# Substitutions in an antibody Fv designed against PqqD

The target is coenzyme PQQ synthesis protein D (PqqD) from Sphingomonadaceae.

Target sequence: MTLIESSVMDLATTICRNPEIMFTELGDKTMTMNIETGNYHELNSIGSAIWREIEQPVQIDLLRDRLCNRYDVSPEQCLSEMSDFLTELSALQMVVVGKEPTGN

Starting Fv, with heavy and light chains each numbered sequentially: VH: EVQLVESGGGLVRPGRSLRLSCTVSGFTFSNYRMSWVRQAPGKGLEWISFIRTKAAGGTKEYAASVKGRFTISRDDSKNIAYLQMNSLKTEDTAVYYCTRSLGMFSVSFRGYNLPVWGQGTTVTVSS VL: DIQMTQSPSSLSASVGDRVTITCRTSQDIFDNLAWYQQKPGKAPKLLIFDADTLETGVPSRFSGSGSGTVFTLTISSLQPEDFAAYYCQQDFSRPYTFGQGTRLEIK

Structure prediction before any mutation:
């Protein structure tokens, strides 16, 4: 189930892959197929790095920090570009958006 | 089938305003961020503005050449993006294109031939 | 802003020639480079994105290469319809700047 909890992702939001997405790596890029819709998408090289990082659920702030270190970009630029991308993936049903459980 | 169509261009005097529209059909407009790019006569392409989806907060960005004078907006219920151009200058004379933006991280559809650009609308700013 | 410099600015060639156009960037943009073709009076048409990936429907005589700060567009055997202007664009960092363009003319 892909659920969008808000119109703007915040730093506590978690992201992971939709398990229904088939994918293969083509060099440093990724080709995906959504089994449910039959649609194919290609992630660019830097987008593929995000795809590799979100196999398991990860908080946006942690993901941002990893990407900033890897690509030597400001946290503000990284968060802005990353948020745009993840919102697009959510709209395409490629990721699952949630929040960390509270009160275990 | 998928179309982006710009309109609203024309001849105006410096200091006046125009509003451009980009009408989108054939895909789910609300899912995509949109950009405006312009091309002055005999010159190259200049990216000028972009708006995020409503789901991403609807935030907007501008090139320095137009910041404070131009405002991008969207109406998802009508599938239209707008560019409000105020305080027009002669150097704003150009063909204006709306386009679906790429970015630092991108996901590109593979399988349909989706147009990336509209055909453009001409704005001439002259005394 | 990231500066994008194309070379040459113009080029004359014959049908069947191999042509290479270069785009240099003022900073590392990884693979975030696109190439566009524009014919007179027409909107730009995407040829190549992510430095080396051909857009759907683009003839295989077009190819892209490079990473980092230097990129090339190659047309392996020019056809009459290839005489146009060519632009690179970076999409690594806003504003997503374009090169100044290369005009490819028939000899």
């Amino acid at each position: 189930m892909t659920l969008i909890e808000s119109s703007v992702m915040d730093l506590a939001t978690t992201i992971c892959r939709n398990p229904e997405i088939m994918f293969t790596e083509l060099g440093d890029k990724t080709m995906t197929m959504n089994i449910e819709t039959g649609n194919y998408h290609e992630l660019n090289s830097i987008g593929s790095a995000i795809w590799r990082e979100i196999e398991q659920p990860v908080q946006i702030d942690l993901l941002r920090d990893r990407l900033c270190n890897r690509y030597d970009v400001s946290p503000e630029q990284c968060l802005s570009e990353m948020s745009d991308f993840l919102t697009e993936l959510s709209a395409l049903q490629m990721v699952v958006v949630g929040k960390e459980p509270t009160g275990n | 089938e998928v179309q982006l169509v710009e309109s609203g261009g024309g001849l105006v005097r410096p200091g006046r305003s125009l509003r451009l529209s980009c009408t989108v059909s054939g895909f789910t407009f609300s899912n995509y961020r949109m950009s405006w790019v312009r091309q002055a006569p005999g010159k190259g392409l200049e990216w000028i503005s972009f708006i995020r989806t409503k789901a991403a907060g609807g935030t907007k960005e501008y090139a320095a050449s137009v910041k404070g004078r131009f405002t991008i907006s969207r109406d998802d219920s009508k599938n239209i993006a707008y560019l409000q151009m105020n305080s027009l200058k002669t150097e704003d004379t150009a063909v204006y294109y709306c386009t679906r933006s790429l970015g630092m991280f991108s996901v590109s559809f593979r399988g349909y031939n989706l147009p990336v650009w509209g055909q453009g609308t001409t704005v001439t700013v002259s005394s | 802003d990231i500066q994008m410099t194309q070379s040459p600015s113009s080029l004359s060639a014959s049908v069947g020639d191999r042509v290479t156009i270069t785009c240099r960037t003022s900073q590392d943009i990884f693979d975030n480079l696109a190439w566009y073709q524009q014919k007179p009076g027409k909107a730009p048409k995407l040829l190549i994105f992510d430095a080396d990936t051909l857009e759907t429907g683009v003839p295989s005589r077009f190819s892209g290469s490079g990473s980092g700060t230097v990129f090339t567009l190659t047309i392996s055997s020019l056809q009459p319809e290839d005489f146009a202007a060519y632009y690179c664009q970076q999409d690594f960092s806003r504003p997503y700047t374009f090169g100044q363009g290369t005009r490819l003319e028939i000899k």

Every structure and effect described here is a computational prediction, with no experiment to confirm it.

## Step 1: heavy L102→E

After heavy L102→E, the binder likely binds far more loosely, and the substitution is dropped. L102, in CDR-H3, has no lasting contact with the target, and the glutamate variant cannot be placed reliably. The contacts therefore leave the loss unexplained.

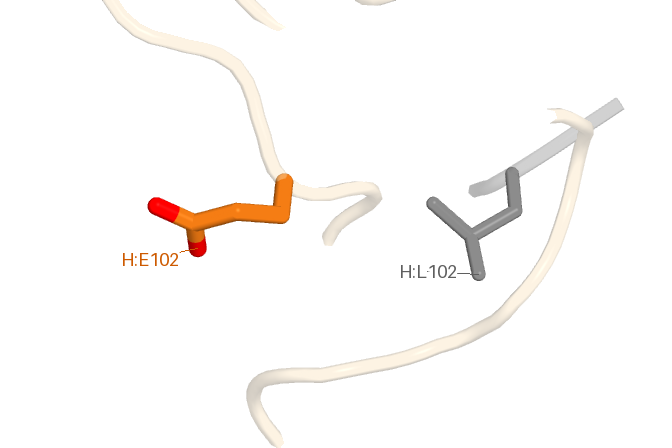
Heavy L102→E overlaid on the earlier pose, with the old side chain gray and the new one orange; target residues would be blue, but none is near enough to draw. Only one of the repeated predictions is pictured each time, with dashes for its possible hydrogen bonds; the text counts only contacts that most of the models share.

## Step 2: heavy Y32→H + heavy F109→K + light T53→S

With heavy Y32→H + heavy F109→K + light T53→S, affinity will probably increase, and this becomes the best design so far. In CDR-H3, K109 lies against target N39 and H41 as the phenylalanine did, so an aromatic ring seems unnecessary there. In CDR-H1, H32 grazes target E88, where the tyrosine had no stable contact.

Light S53, in CDR-L2, keeps the hydrogen bond to target K29 and adds one to E42. Heavy V107 also gains contact with target E88, and light F49 with target E42. Polar side chains plausibly suit these charged surroundings, but no single substitution can take the credit.

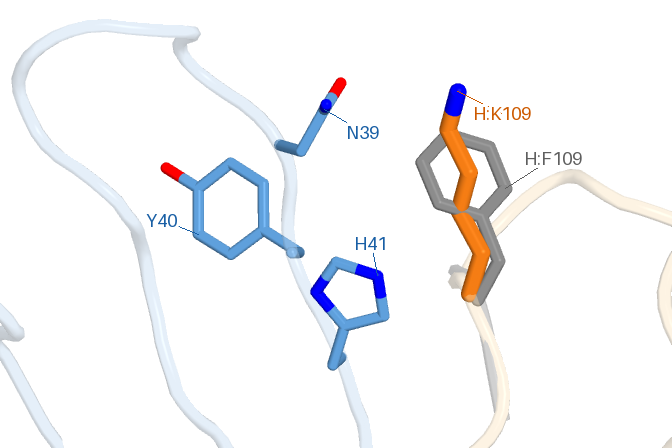
Heavy F109→K with target N39, Y40 and H41.

## Step 3: heavy P115→G

Heavy P115→G is flagged for higher predicted affinity and is carried forward. Neither residue holds a contact with the target from this spot near the end of CDR-H3. Heavy R110 actually loses its salt bridge to target E42, and light F49 its contact with the same residue. Glycine may let the loop settle more comfortably than rigid proline does, but the contacts do not account for the gain.

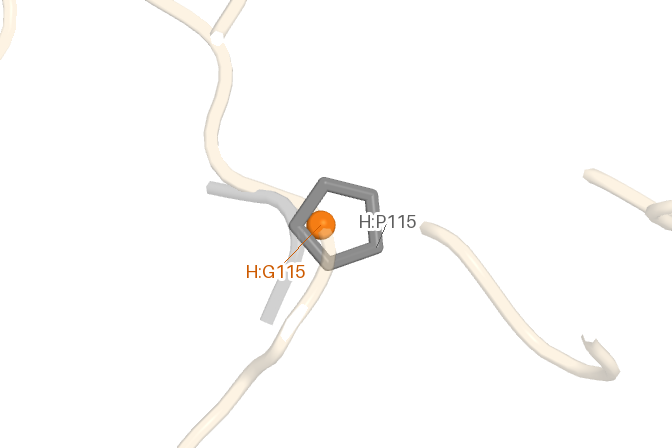
Heavy P115→G, with no target residue near enough to draw.

## Step 4: heavy R110→N

Engineered into the best design so far, heavy R110→N loosens predicted binding, so the arginine stays. R110, in CDR-H3, rests against target Y40 and pairs with it backbone to backbone. The shorter asparagine only brushes Y40, which suggests that arginine helps hold the loop along this target strand.

Elsewhere, light D50 loses its packing and salt bridge with target K29, and light D31 moves away from the like-charged target D28. Target E76 gains a salt bridge from light R94, but also an acidic neighbor in heavy E61.

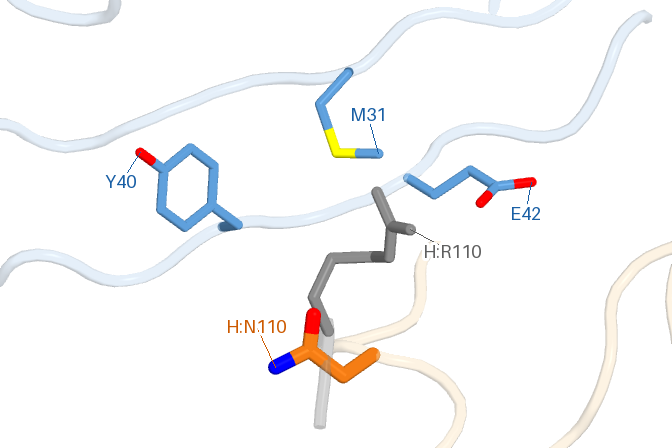
Heavy R110→N with target M31, Y40 and E42.

## Step 5: heavy L102→E + heavy S108→T + light P95→T

The heavy L102→E + heavy S108→T + light P95→T variant is predicted to bind more strongly than the best design so far, and replaces it. T108 keeps the serine's backbone pairing with target E42, and its branched side chain may favor that extended shape. Light position 95, in CDR-L3, has no persistent target contact before or after. Heavy R110 now leans on target E42, and light D31 gains a hydrogen bond to the backbone of target S45 while moving away from D28. Light D50 loses its packing and salt bridge with target K29.

Heavy E102 sits near target E88, a pairing of like charges that ought to be unfavorable. The same substitution fared very poorly alone in step 1, so its effect appears to depend on the surrounding sequence. Whether it helps here or is merely tolerated is unknown.

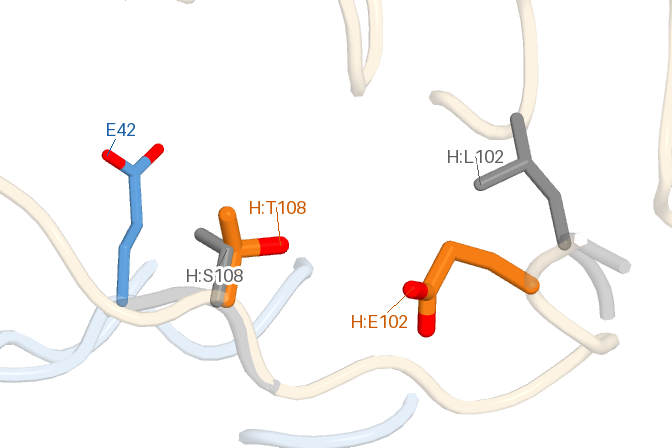
Heavy S108→T and heavy L102→E with target E42.

## Step 6: heavy M104→P + heavy T108→S + light D31→H

Heavy M104→P + heavy T108→S + light D31→H likely disfavors complex formation strongly, and is not kept. M104, in CDR-H3, reaches target I46, Y71, V73 and E81, and its backbone hydrogen-bonds to N44 and E81. Proline gives up I46, Y71 and V73 and, lacking an amide hydrogen, also loses the bond to E81.

Light H31, in CDR-L1, still touches target S45 but without the aspartate's hydrogen bonds. Heavy S108 preserves the pairing with target E42, while CDR-H2 loses contacts with target S80, S83 and D84. The lost hydrophobic packing and hydrogen bonds are plausible causes, though their shares cannot be separated.

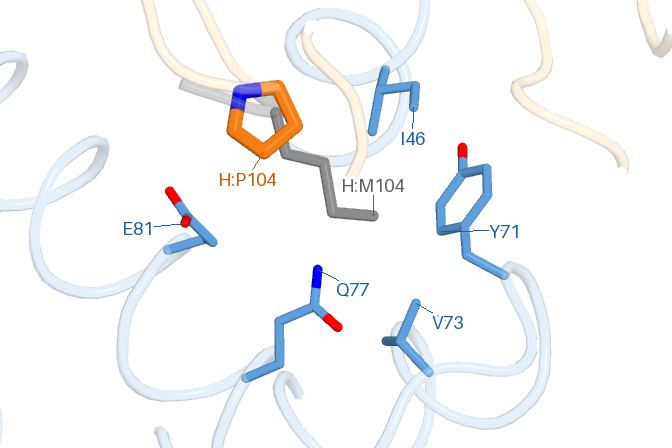
Heavy M104→P with target I46, Y71, V73, Q77 and E81.

## Step 7: heavy R33→K

After heavy R33→K, the binder likely binds as before, and the arginine is retained. From CDR-H1, lysine forms the same salt bridges with target E81 and D84. Heavy R52 adds a salt bridge to target D84 and heavy S106 nestles against target N44, with no clear benefit. Either positive side chain seems to suit this acidic helix.

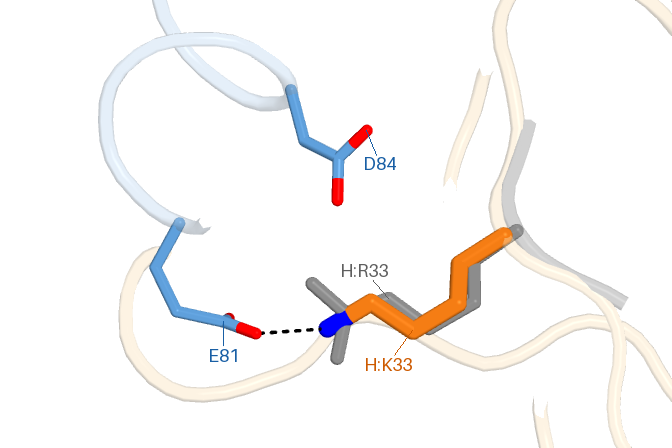
Heavy R33→K with target E81 and D84.

## Step 8: heavy G103→L + heavy F105→I + light D52→L

With heavy G103→L + heavy F105→I + light D52→L, affinity will probably fall sharply, and the set is discarded. No dependable complex is modelled, so only the old contacts offer clues. F105, in CDR-H3, fills a largely hydrophobic pocket lined by target I46, G47, I50, L67, E81, M82 and F85, which the smaller isoleucine may fill poorly. Leucine cannot reproduce the salt bridge from light D52 to target K29. Heavy G103 only skims target E81, but a bulky replacement could distort the loop.

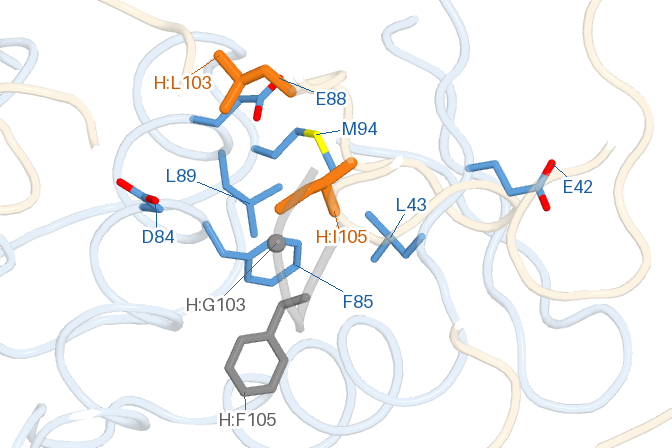
Heavy F105→I and heavy G103→L overlaid on the earlier pose, with target E42, L43, D84, F85, E88, L89 and M94.

## Step 9: heavy G103→L + heavy V107→K + light R94→K

Heavy G103→L + heavy V107→K + light R94→K is flagged for much lower predicted affinity and is set aside. Again the binder finds no trustworthy position. V107, in CDR-H3, sits among target H41, L43, F85, E88, L89 and L92, a mostly nonpolar site where burying a lysine would probably be costly. The change at light R94, which rests on target Q77, is chemically milder. G103→L appears in this setback and the previous one, but is never tested alone.

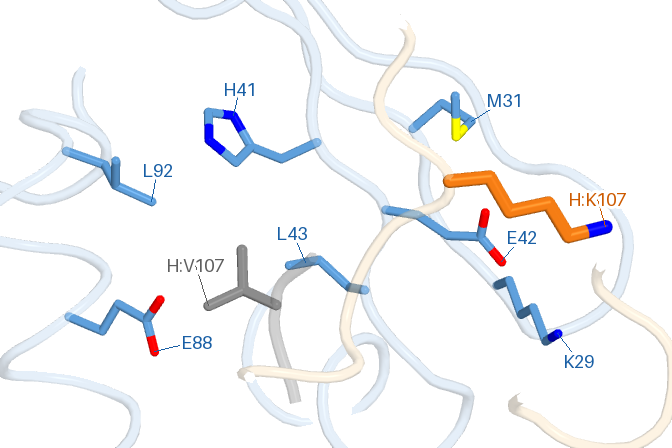
Heavy V107→K overlaid on the earlier pose, with target K29, M31, H41, E42, L43, E88 and L92.

## Step 10: heavy R33→A + light D52→E + light R94→G

Built into the best design so far, heavy R33→A + light D52→E + light R94→G greatly loosens predicted binding and is not adopted. Heavy A33 loses the salt bridges to target E81 and D84, keeping only a faint touch on D84. Light G94 hardly reaches target Q77, whereas light E52 preserves the salt bridge to target K29. Removing both arginines from beside an acidic helix is the likeliest cause, which fits the tolerance for lysine in step 7.

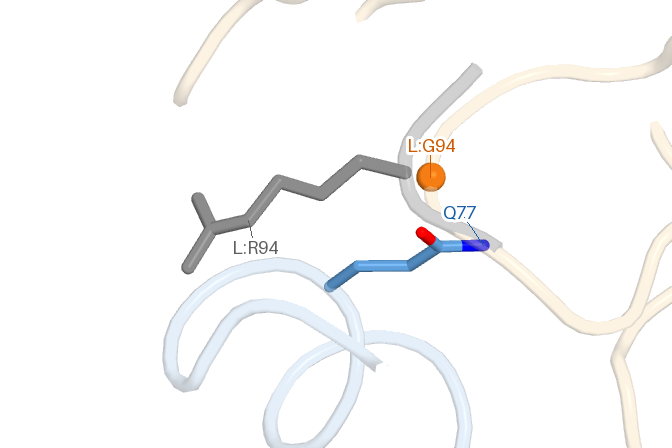
Light R94→G with target Q77, the old binder overlaid on the new pose.

## Step 11: heavy A55→Y

It seems that the heavy A55→Y variant is likely to bind about as strongly as the best design so far, which stands. In CDR-H2, the tyrosine keeps the alanine's contact with target T87 and extends to I4, while heavy A56 gains contact with target S80. There is apparently room for a ring here, but little reward for it.

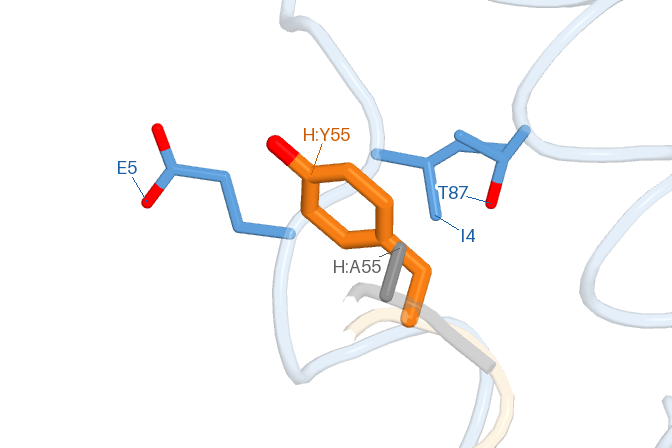
Heavy A55→Y with target I4, E5 and T87.

## Step 12: heavy M104→K + heavy K109→L + light S53→T

Heavy M104→K + heavy K109→L + light S53→T likely disfavors complex formation by a wide margin, and is dropped. The predicted arrangement is too uncertain to give new contacts. Light T53 restores the starting residue, perhaps at the cost of the hydrogen bond to target E42, and heavy 109 has already accommodated both phenylalanine and lysine. Suspicion thus falls mainly on heavy K104, which would bring a charge to target I46, Y71 and V73, although this is not isolated.

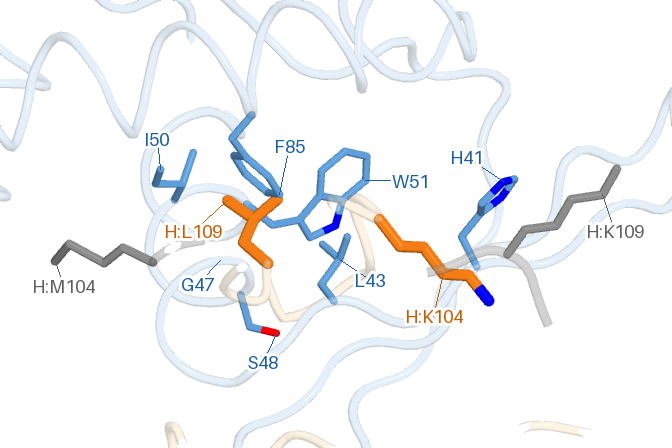
Heavy M104→K and heavy K109→L overlaid on the earlier pose, with target H41, L43, G47, S48, I50, W51 and F85.

## Step 13: heavy N31→S + heavy T53→S + heavy S106→N

After heavy N31→S + heavy T53→S + heavy S106→N, the binder likely binds much as before, and none is carried forward. S31 skims target E88 and A91 just as the asparagine does. S53, in CDR-H2, keeps the side-chain hydrogen bond to target D84 but loses the backbone one. N106 trades the serine's side-chain hydrogen bond to target N44 for packing, and the backbone bonds to N44 survive, which may be why the change is tolerated.

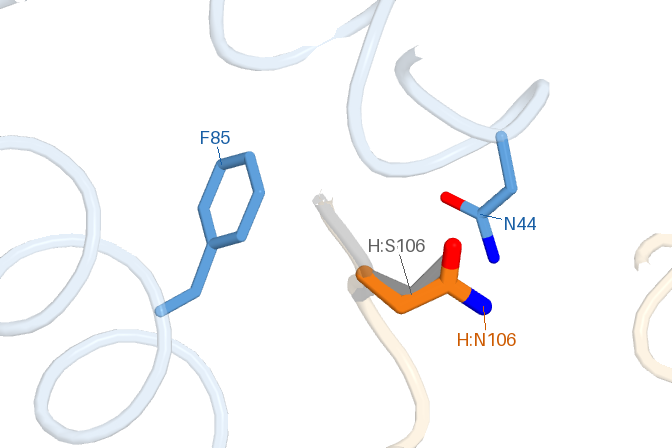
Heavy S106→N with target N44 and F85.

## Step 14: heavy A55→G

With heavy A55→G, affinity will probably stay put, and the alanine remains. Glycine exchanges the packing against target T87 for glancing contacts with S6 through M9, S83 and T87. Since tyrosine is also neutral, side-chain size seems to matter little here.

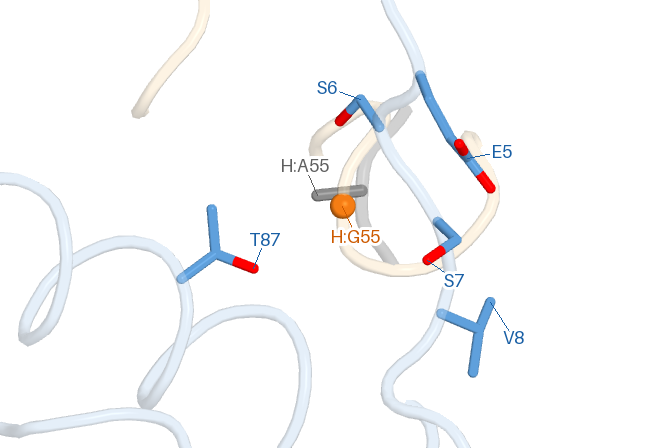
Heavy A55→G with target E5, S6, S7, V8 and T87.

## Step 15: heavy T53→Y + heavy R110→W + light F92→D

Heavy T53→Y + heavy R110→W + light F92→D is flagged for a steep drop in predicted affinity and is not kept. No convincing binding mode emerges. Tyrosine may be too large to keep the hydrogen bonds from heavy T53 to target D84. Tryptophan may fit poorly where heavy R110 stretches along target M31, Y40, H41 and E42. Light D92, in CDR-L3, would put a charge where phenylalanine covers target I46. Any of these could contribute.

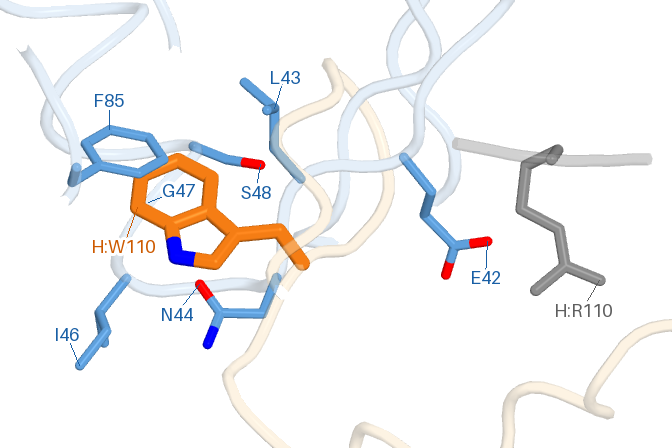
Heavy R110→W overlaid on the earlier pose, with target E42, L43, N44, I46, G47, S48 and F85.

## The resulting design

The best design overall comes from step 5. It carries heavy Y32→H + L102→E + S108→T + F109→K + P115→G and light T53→S + P95→T. It is predicted to bind far better than the start, with a confidently modelled interface.

Final sequence: VH: EVQLVESGGGLVRPGRSLRLSCTVSGFTFSNHRMSWVRQAPGKGLEWISFIRTKAAGGTKEYAASVKGRFTISRDDSKNIAYLQMNSLKTEDTAVYYCTRSEGMFSVTKRGYNLGVWGQGTTVTVSS VL: DIQMTQSPSSLSASVGDRVTITCRTSQDIFDNLAWYQQKPGKAPKLLIFDADSLETGVPSRFSGSGSGTVFTLTISSLQPEDFAAYYCQQDFSRTYTFGQGTRLEIK

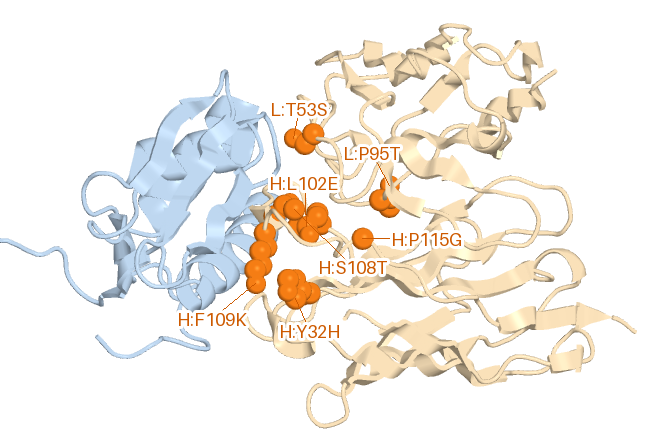
The whole final complex, with the target pale blue, the binder pale orange and side chains that differ from the start as orange spheres.

## What the predictions favor against PqqD

The predictions favor a CDR-H3 with a hydrophobic core: heavy M104 against target I46, Y71 and V73, heavy F105 in the pocket by I50, M82 and F85, and heavy V107 by L43, L89 and L92. Heavy 106, 108 and 110 pair through their backbones with target N44, E42 and Y40. Small polar residues suit 106 and 108, and arginine is preferred at 110.

Around that core, they favor arginine or lysine at heavy 33 for target E81 and D84, and a small hydroxyl side chain at heavy 53 for D84. The light chain supplies D31 for target S45, D52 and S53 for target K29, and F30 and F92 for target I46. Heavy 31 and 55 look permissive, while glycine at heavy 115 improves the prediction without touching the target.

Shortening heavy R110 to asparagine is disfavored by itself. The other cautions rest on combined substitutions: avoid charge or proline in the hydrophobic core, shrinking heavy F105, bulk at heavy 103 or 53, and stripping heavy R33 and light R94 together. Glutamate at heavy 102 depends on context and should not be assumed to transfer to another design.